# Designing a minibinder for a Streptomyces CAP domain-containing protein

Our target was a CAP domain-containing protein from Streptomyces.

Target sequence: MAAPPGASLAAHDVQAAHAAARLPRNVEATRQAVIRLVNRERARAGCRPVRSHRTVTEAAQRHSGHMARDDSLSHRERGGSGPGNRLSAVGYDWRRAGEDIARGQRGAAEVVRDWVRSPEHRVVLTDCAFRHAGVGIDTGTDGRGPWWTLLLAVPS

Starting binder: SLSQLIAYIAAQLAFVRRGGKDVRRRSSFEFKEEFTPAERRELRAHARAALAEVREAQARARRSGASEEAREALEEQREFLLRLLR

The two are predicted to dock like this:
């Protein structure tokens, strides 16, 4: 009776629900909304749009997870890994890296508005040299999230 | 490119002058690009001026009992500027 897919359906659903609890509902739509809003501000600054990039997104998502687990809003992970190290670790060869991070904003509009309204964050997202971006979002488990990472890159 | 890095340094001074207290948001910028000797001299002048402000902000943070998060944010700014001065 216990066909492997059917027999483990309950366990599979628990594991899927556990993983989804750390990601916002519709995470990819939220990532795309962040990129769209960032590109709106970049256009106002005279820059070309950045394009979402699969490995840059992987690096950003992993970092949001690290921040959530460590309860630490930092560009450096335990072990000293910074944004450039994270790009290299996913096989992205870069010559410029920029990163804006945040904690607690409840959606794409709020987090991008907060970055745009902050000169030290806006200057990063409106650097016209950037070509690629990735967005990480981890809700965490303690109500202090979501943990947001916008990682921007110029390839070598 | 040099102008963008100088703009980044200048923009970070507002955060530094506030004592690193807005710790719900952080930004970071990294380069592998090379600069001419003249460009490096100009960059270093901006970095030295900013480092002086970071050191003052760190001293104020110690006297006022600033949170660990604010102290870490200021230390990250100090480390960034020291790398530019190497």
């Amino acid at each position: 009776m216990a066909a492997p897919p059917g027999a483990s359906l309950a366990a599979h659903d628990v594991q899927a629900a556990h993983a989804a609890a750390r990601l916002p509902r519709n995470v990819e739509a939220t990532r795309q909304a962040v990129i769209r809003l960032v590109n709106r501000e970049r256009a106002r600054a005279g820059c070309r749009p950045v394009r979402s990039h699969r490995t840059v997104t992987e690096a950003a998502q992993r970092h949001s997870g690290h921040m959530a687990r460590d309860d630490s809003l930092s560009h450096r992970e335990r072990g000293g890994s910074g944004p450039g190290n994270r790009l290299s670790a996913v096989g992205y060869d870069w010559r410029r890296a920029g990163e804006d991070i945040a904690r607690g904003q409840r959606g794409a509009a709020e987090v991008v508005r907060d970055w745009v309204r902050s000169p030290e964050h806006r200057v990063v997202l409106t650097d016209c040299a950037f070509r690629h971006a990735g967005v990480g979002i981890d809700t965490g488990t303690d109500g202090r999230g979501p943990w947001w990472t916008l990682l921007l890159a110029v390839p070598s | 490119s040099l102008s963008q890095l100088i703009a980044y340094i200048a923009a970070q001074l507002a955060f530094v002058r506030r004592g690193g207290k807005d710790v719900r948001r952080r930004s970071s910028f990294e380069f592998k690009e090379e600069f001419t000797p003249a460009e490096r001299r100009e960059l270093r002048a901006h970095a030295r001026a900013a480092l002086a402000e970071v050191r003052e902000a760190q001293a104020r943070a110690r006297r006022s009992g600033a949170s660990e998060e604010a102290r870490e944010a200021l230390e990250e700014q100090r480390e960034f500027l020291l790398r530019l001065l190497r």

Every structure and every change in binding here was computed, not measured.

## The binder's strand and its neighbors

We began with R25K+E30L+E76I, and the predicted binding verdict was unfavorable. The binder's strand lost hydrogen bonds to the backbone of target Asp114 and Gly84, at positions 25 and 30 respectively. In its third helix, Ile76 let go of target Ser74. The added packing apparently didn't compensate.

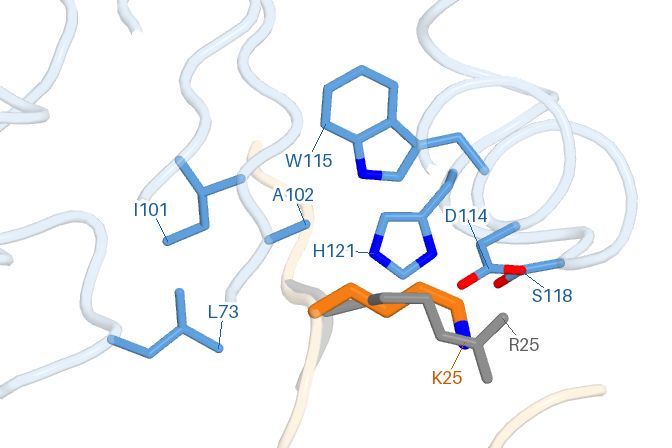
R25K beside target Ala102, Asp114, Trp115 and His121, with the old side chain gray, the new one orange and target residues blue. Throughout, dashed lines are the polar contacts of just the one model drawn; only those that persist from model to model count as bonds in the text.

Under A7V+R26N+K32M, predicted binding was severely impaired. Binder position 7 only grazed the target either way. But Asn26 and Met32 gave up hydrogen bonds to the backbone of target Leu73 and Trp94, respectively, which may have loosened both ends of the strand.

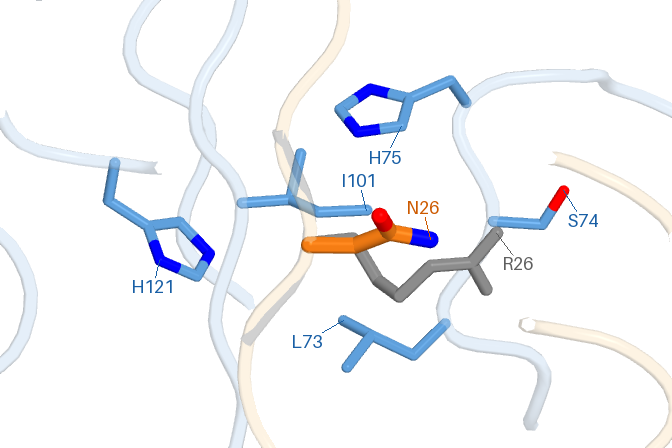
R26N with target Leu73, His75 and Ile101.

Following R26E+K32T, the modelled complex was far less stable. The same two binder positions had changed, but this time no reliable binding arrangement emerged, so we couldn't trace the contacts.

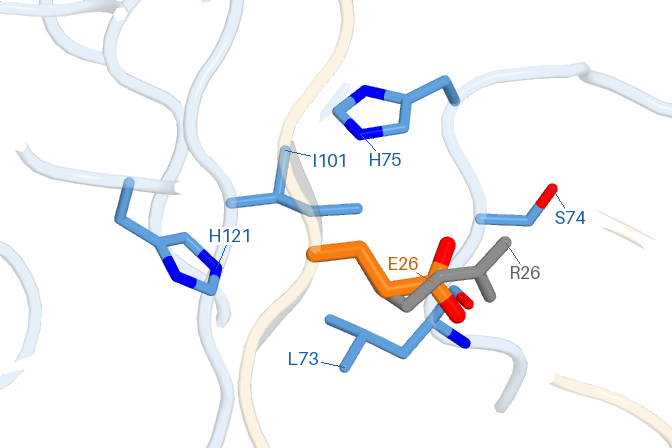
R26E with target Leu73, His75 and Ile101.

For F15W+S28T, the predicted verdict was favorable, and this became the running best. In the binder's first helix, Trp15 lay against target Glu120, as phenylalanine had. On the strand, Thr28 kept serine's backbone bonds to target His75 and Glu99 and also touched Pro83. Threonine suits strands and adds a methyl group, though either mutation could have supplied the gain.

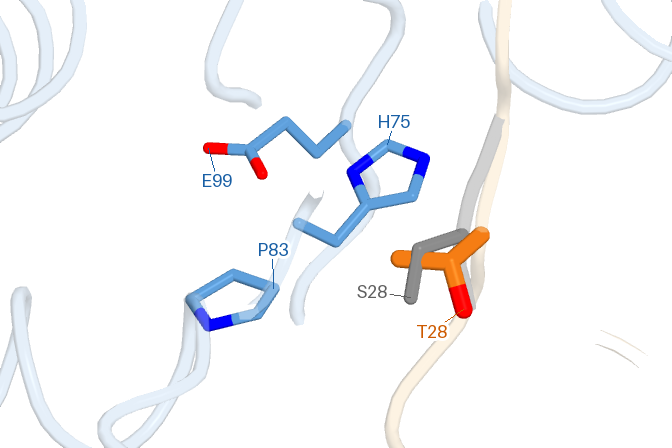
S28T with target His75, Pro83 and Glu99.

Under Q12H+R24E+R25L, predicted binding was impaired. Binder Glu24 turned a like-charge encounter with target Arg103 into a salt bridge, while His12 still touched target Glu120. Leu25 traded the hydrogen bond to target Asp114 and contact with Trp115 for packing on Ala102. Notice that an attractive new charge pair didn't guarantee a better design.

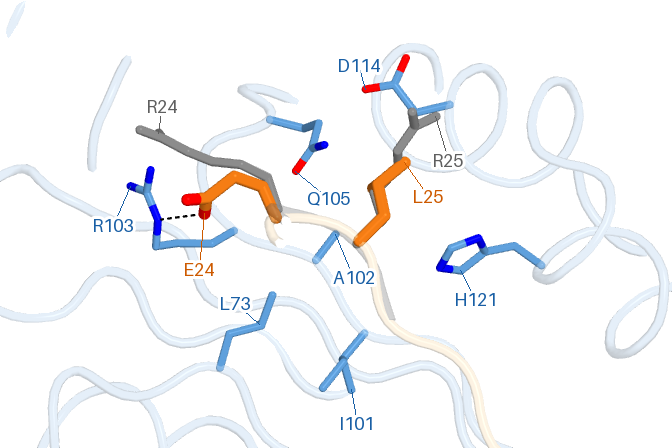
R25L and R24E with target Ala102, Arg103, Asp114 and His121.

Following R25L+E30D+R55E, the modelled complex was more stable, giving us a new running best. The binder's shorter Asp30 kept the hydrogen bond to target Gly84 and now also packed against it, suggesting a snugger fit. Leu25 again rested on target Ala102, so leucine there was evidently tolerable. Glu55, in the binder's second helix, made no lasting contact. We couldn't divide the credit.

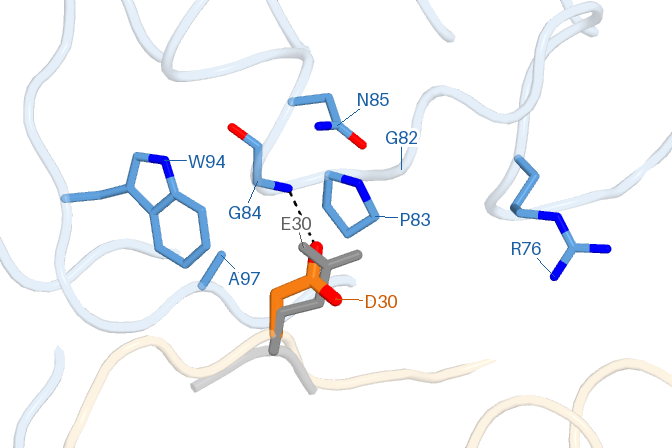
E30D with target Pro83, Gly84, Trp94 and Ala97.

## Around the target's Val124 and Asp127

Looking at Q4A+F29L, the predicted verdict was unfavorable. Binder Phe29 had covered target Val124, Asp127 and Phe130, and the smaller leucine lost Asp127. In the first helix, Ala4 lost glutamine's hydrogen bond to the backbone of target Val123. Both mutations thinned the coverage of one patch.

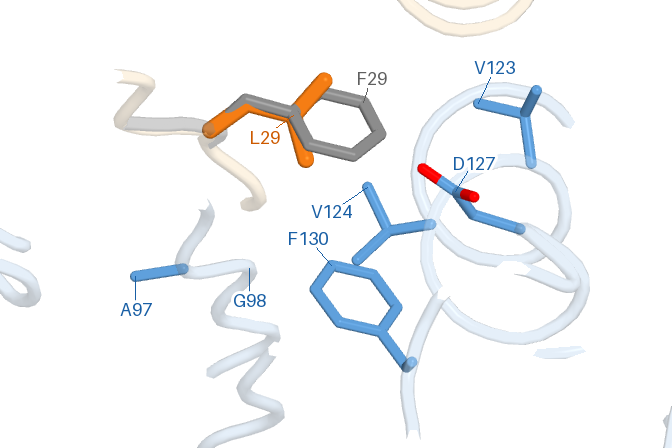
F29L with target Val124, Asp127 and Phe130.

Predicted binding under R26L+F29Q+E33H was greatly impaired. Binder Leu26 still packed on target Leu73 but couldn't hydrogen-bond to it. Gln29 bonded to target Arg96 while leaving Asp127 and Phe130. And His33, in the loop after the strand, lost glutamate's salt bridges to target Arg95 and Arg96.

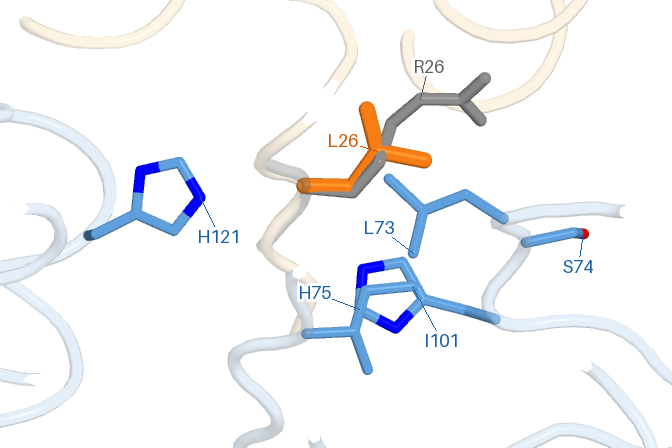
R26L with target Leu73, His75 and Ile101.

Following F29R+F31E+E33Q, the modelled complex was much less stable. Binder Arg29 formed a salt bridge with target Asp127, but abandoned Val124 and Phe130 and sat near the like-charged Arg96. Glu31 paired with that arginine, while neutral Gln33 lost both salt bridges. The new charge pairs seemed a poor exchange.

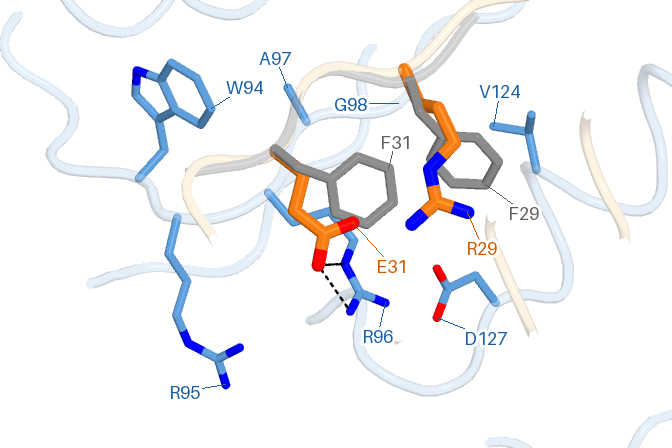
F29R and F31E with target Arg96, Val124 and Asp127.

With F29R+D30I+E76Y, the predicted verdict was strongly unfavorable. Binder Arg29 again paired with target Asp127, crowded Arg96 and lost Phe130. Ile30 had no polar group for target Gly84, and Tyr76 touched target His75 without glutamate's hydrogen bonds to it and Ser74.

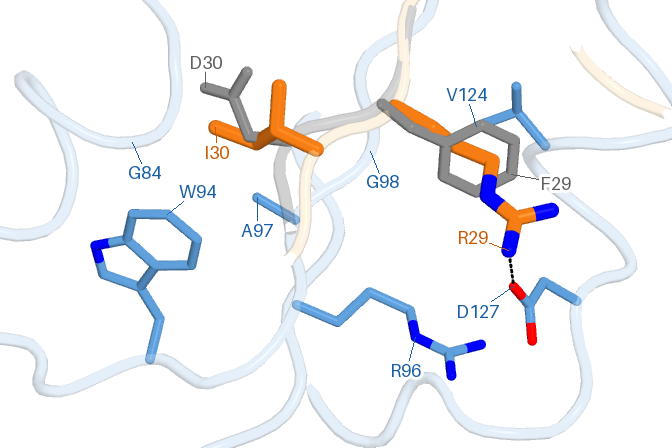
D30I and F29R with target Gly84, Trp94, Arg96 and Asp127.

## Beside the target's His75 and Gly84

Under R26N+E69D+E79R, predicted binding was impaired. Binder Asn26 hydrogen-bonded to target His75 but again fell short of Leu73. In the third helix, Asp69 kept the salt bridge to target Arg103, while Arg79 brought a positive charge against target Arg76, plausibly adding repulsion.

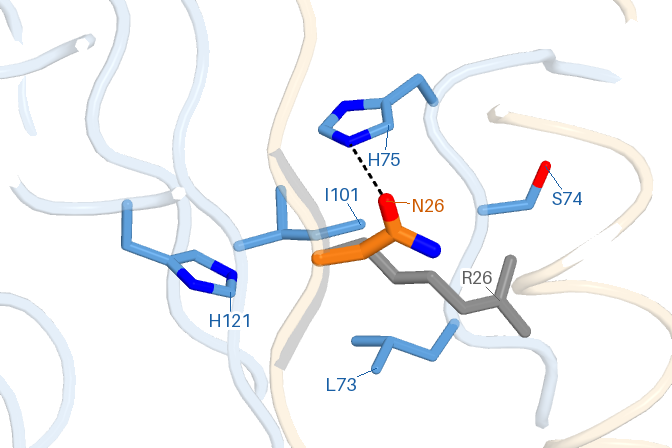
R26N with target Leu73, His75 and Ile101.

Following T28S+D30E, the modelled complex was far less stable. This step restored two starting residues of the binder. Their hydrogen bonds survived, but Ser28 no longer packed on target Pro83, nor Glu30 on Gly84. Here was our clearest evidence that threonine and aspartate mattered, at least as a pair.

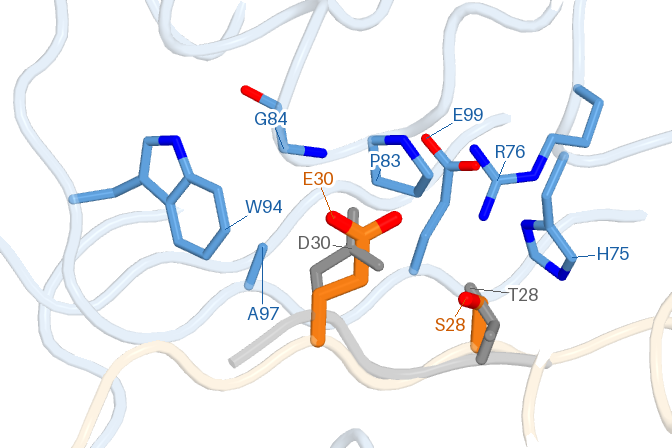
D30E and T28S with target His75, Pro83 and Gly84.

Looking at D30W+E76D, the predicted verdict was unfavorable. Binder Trp30 spread across target Gly82 to Asn85 but lost the hydrogen bond to Gly84. Asp76, apparently too short, lost the bonds to target Ser74 and His75. Broader contact didn't seem to replace those polar links.

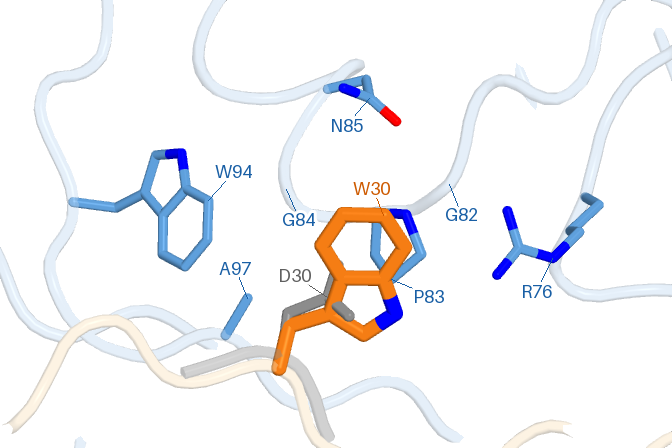
D30W with target Gly82, Pro83, Gly84, Asn85 and Trp94.

Under D30E+E69Q, predicted binding was impaired. Binder Glu30 reached target Arg76 for a salt bridge, but again stopped packing on Gly84. Uncharged Gln69 lost the salt bridge to target Arg103. Either loss could have been responsible.

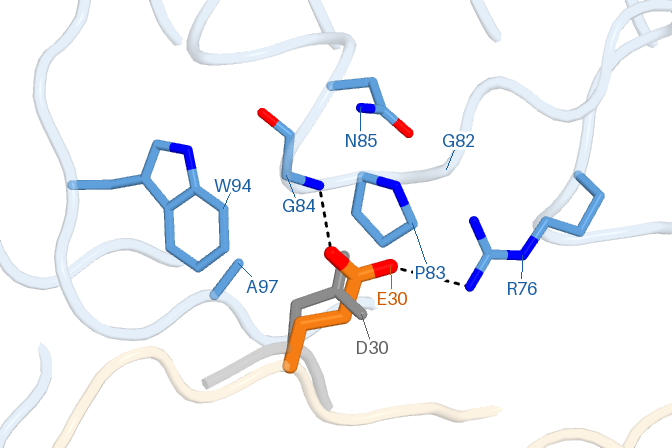
D30E with target Arg76, Pro83, Gly84 and Trp94.

Following S27F+D30E+E79R, the modelled complex was much less stable. Binder Glu30 made the same trade, and Arg79 found no steady partner. Phe27 packed on target Glu120 and Val124 but lost serine's hydrogen bond to the Glu120 backbone. Binder Gln4 and Ala11 also lost contacts, so perhaps the bulky ring shifted the first helix.

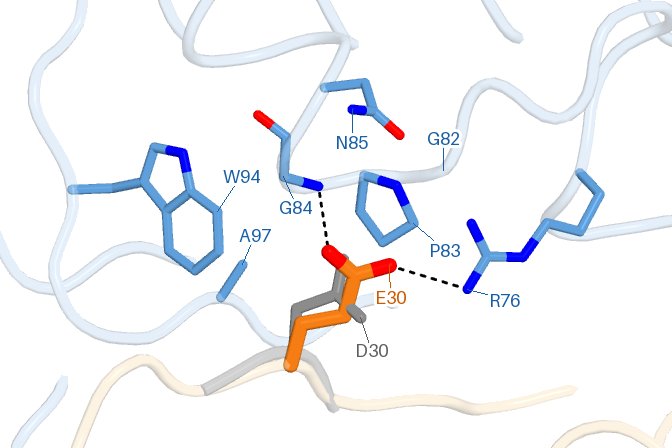
D30E with target Arg76, Pro83, Gly84 and Trp94.

## Along the target's strand

For Q12A+F29S+E33D, the predicted verdict was strongly unfavorable. All three binder side chains got shorter. Ala12 left target Glu120, Ser29 left Val124, Asp127 and Phe130, and Asp33 held target Arg96 but no longer Arg95. They probably just lacked the reach.

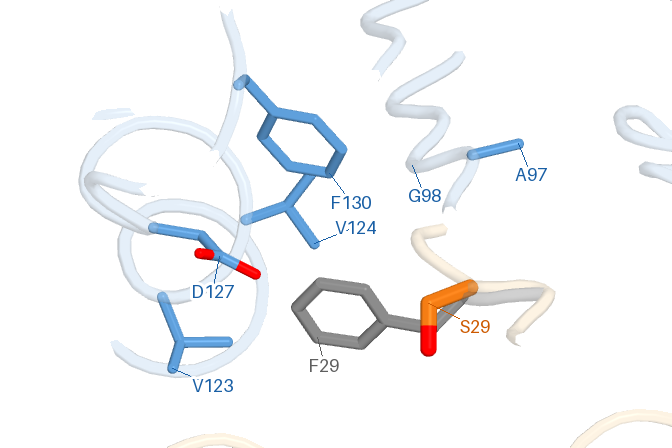
F29S with target Val124, Asp127 and Phe130.

Under R26I+K32H, predicted binding was severely impaired. Binder His32 kept lysine's contacts with target Trp94 and Arg95. Ile26 retained its packing but lost the hydrogen bond to target Leu73, and the first helix slipped from target Val123. That again pointed toward Arg26, though these changes didn't fully explain so large a drop.

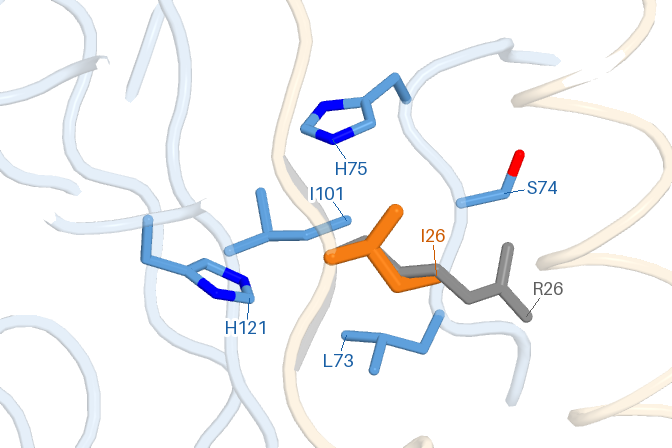
R26I with target Leu73, His75 and Ile101.

## The whole interface

The best design came from the sixth step and carried F15W+R25L+S28T+E30D+R55E. It was predicted to bind far better than the start, with a confidently modelled interface.

Final binder: SLSQLIAYIAAQLAWVRRGGKDVRLRSTFDFKEEFTPAERRELRAHARAALAEVEEAQARARRSGASEEAREALEEQREFLLRLLR

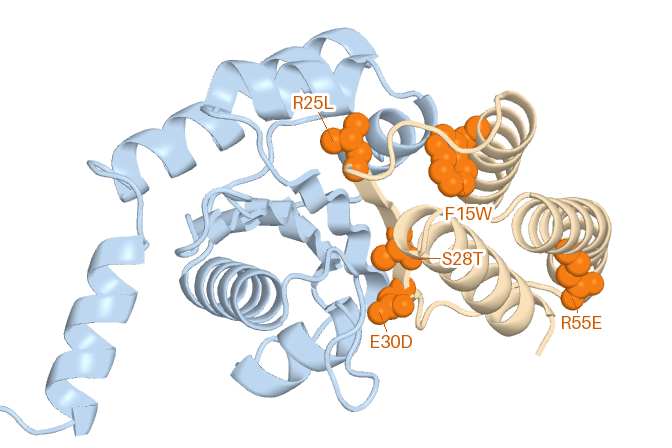
The final complex, with the target pale blue, the binder pale orange and side chains that differ from the start as orange spheres.

So what does this target want? The predictions favor a binder strand whose backbone pairs with target Arg95, Ala97, Glu99, Ile101 and Arg103. Mutations always came in groups, so the individual side-chain preferences are inferences.

Along that strand, they favor Arg26 reaching the backbone of target Leu73, a small polar Ser27, and Thr28 against target Pro83. Next come an aromatic Phe29 over target Val124 and Phe130, and a short Asp30 that both packs on and bonds to target Gly84. Leucine is acceptable at binder position 25.

Around the strand, they favor keeping binder Gln4 on target Val123 and Lys32 on target Trp94. Glutamates suit binder position 33, facing target Arg95 and Arg96, position 69, facing Arg103, and position 76, facing Ser74 and His75.

They argue against replacing binder Arg26 or Phe29, lengthening Asp30, adding positive charge near target Arg76 or Arg96, and trading hydrogen bonds to the target's backbone for bulk at binder positions 27 and 30.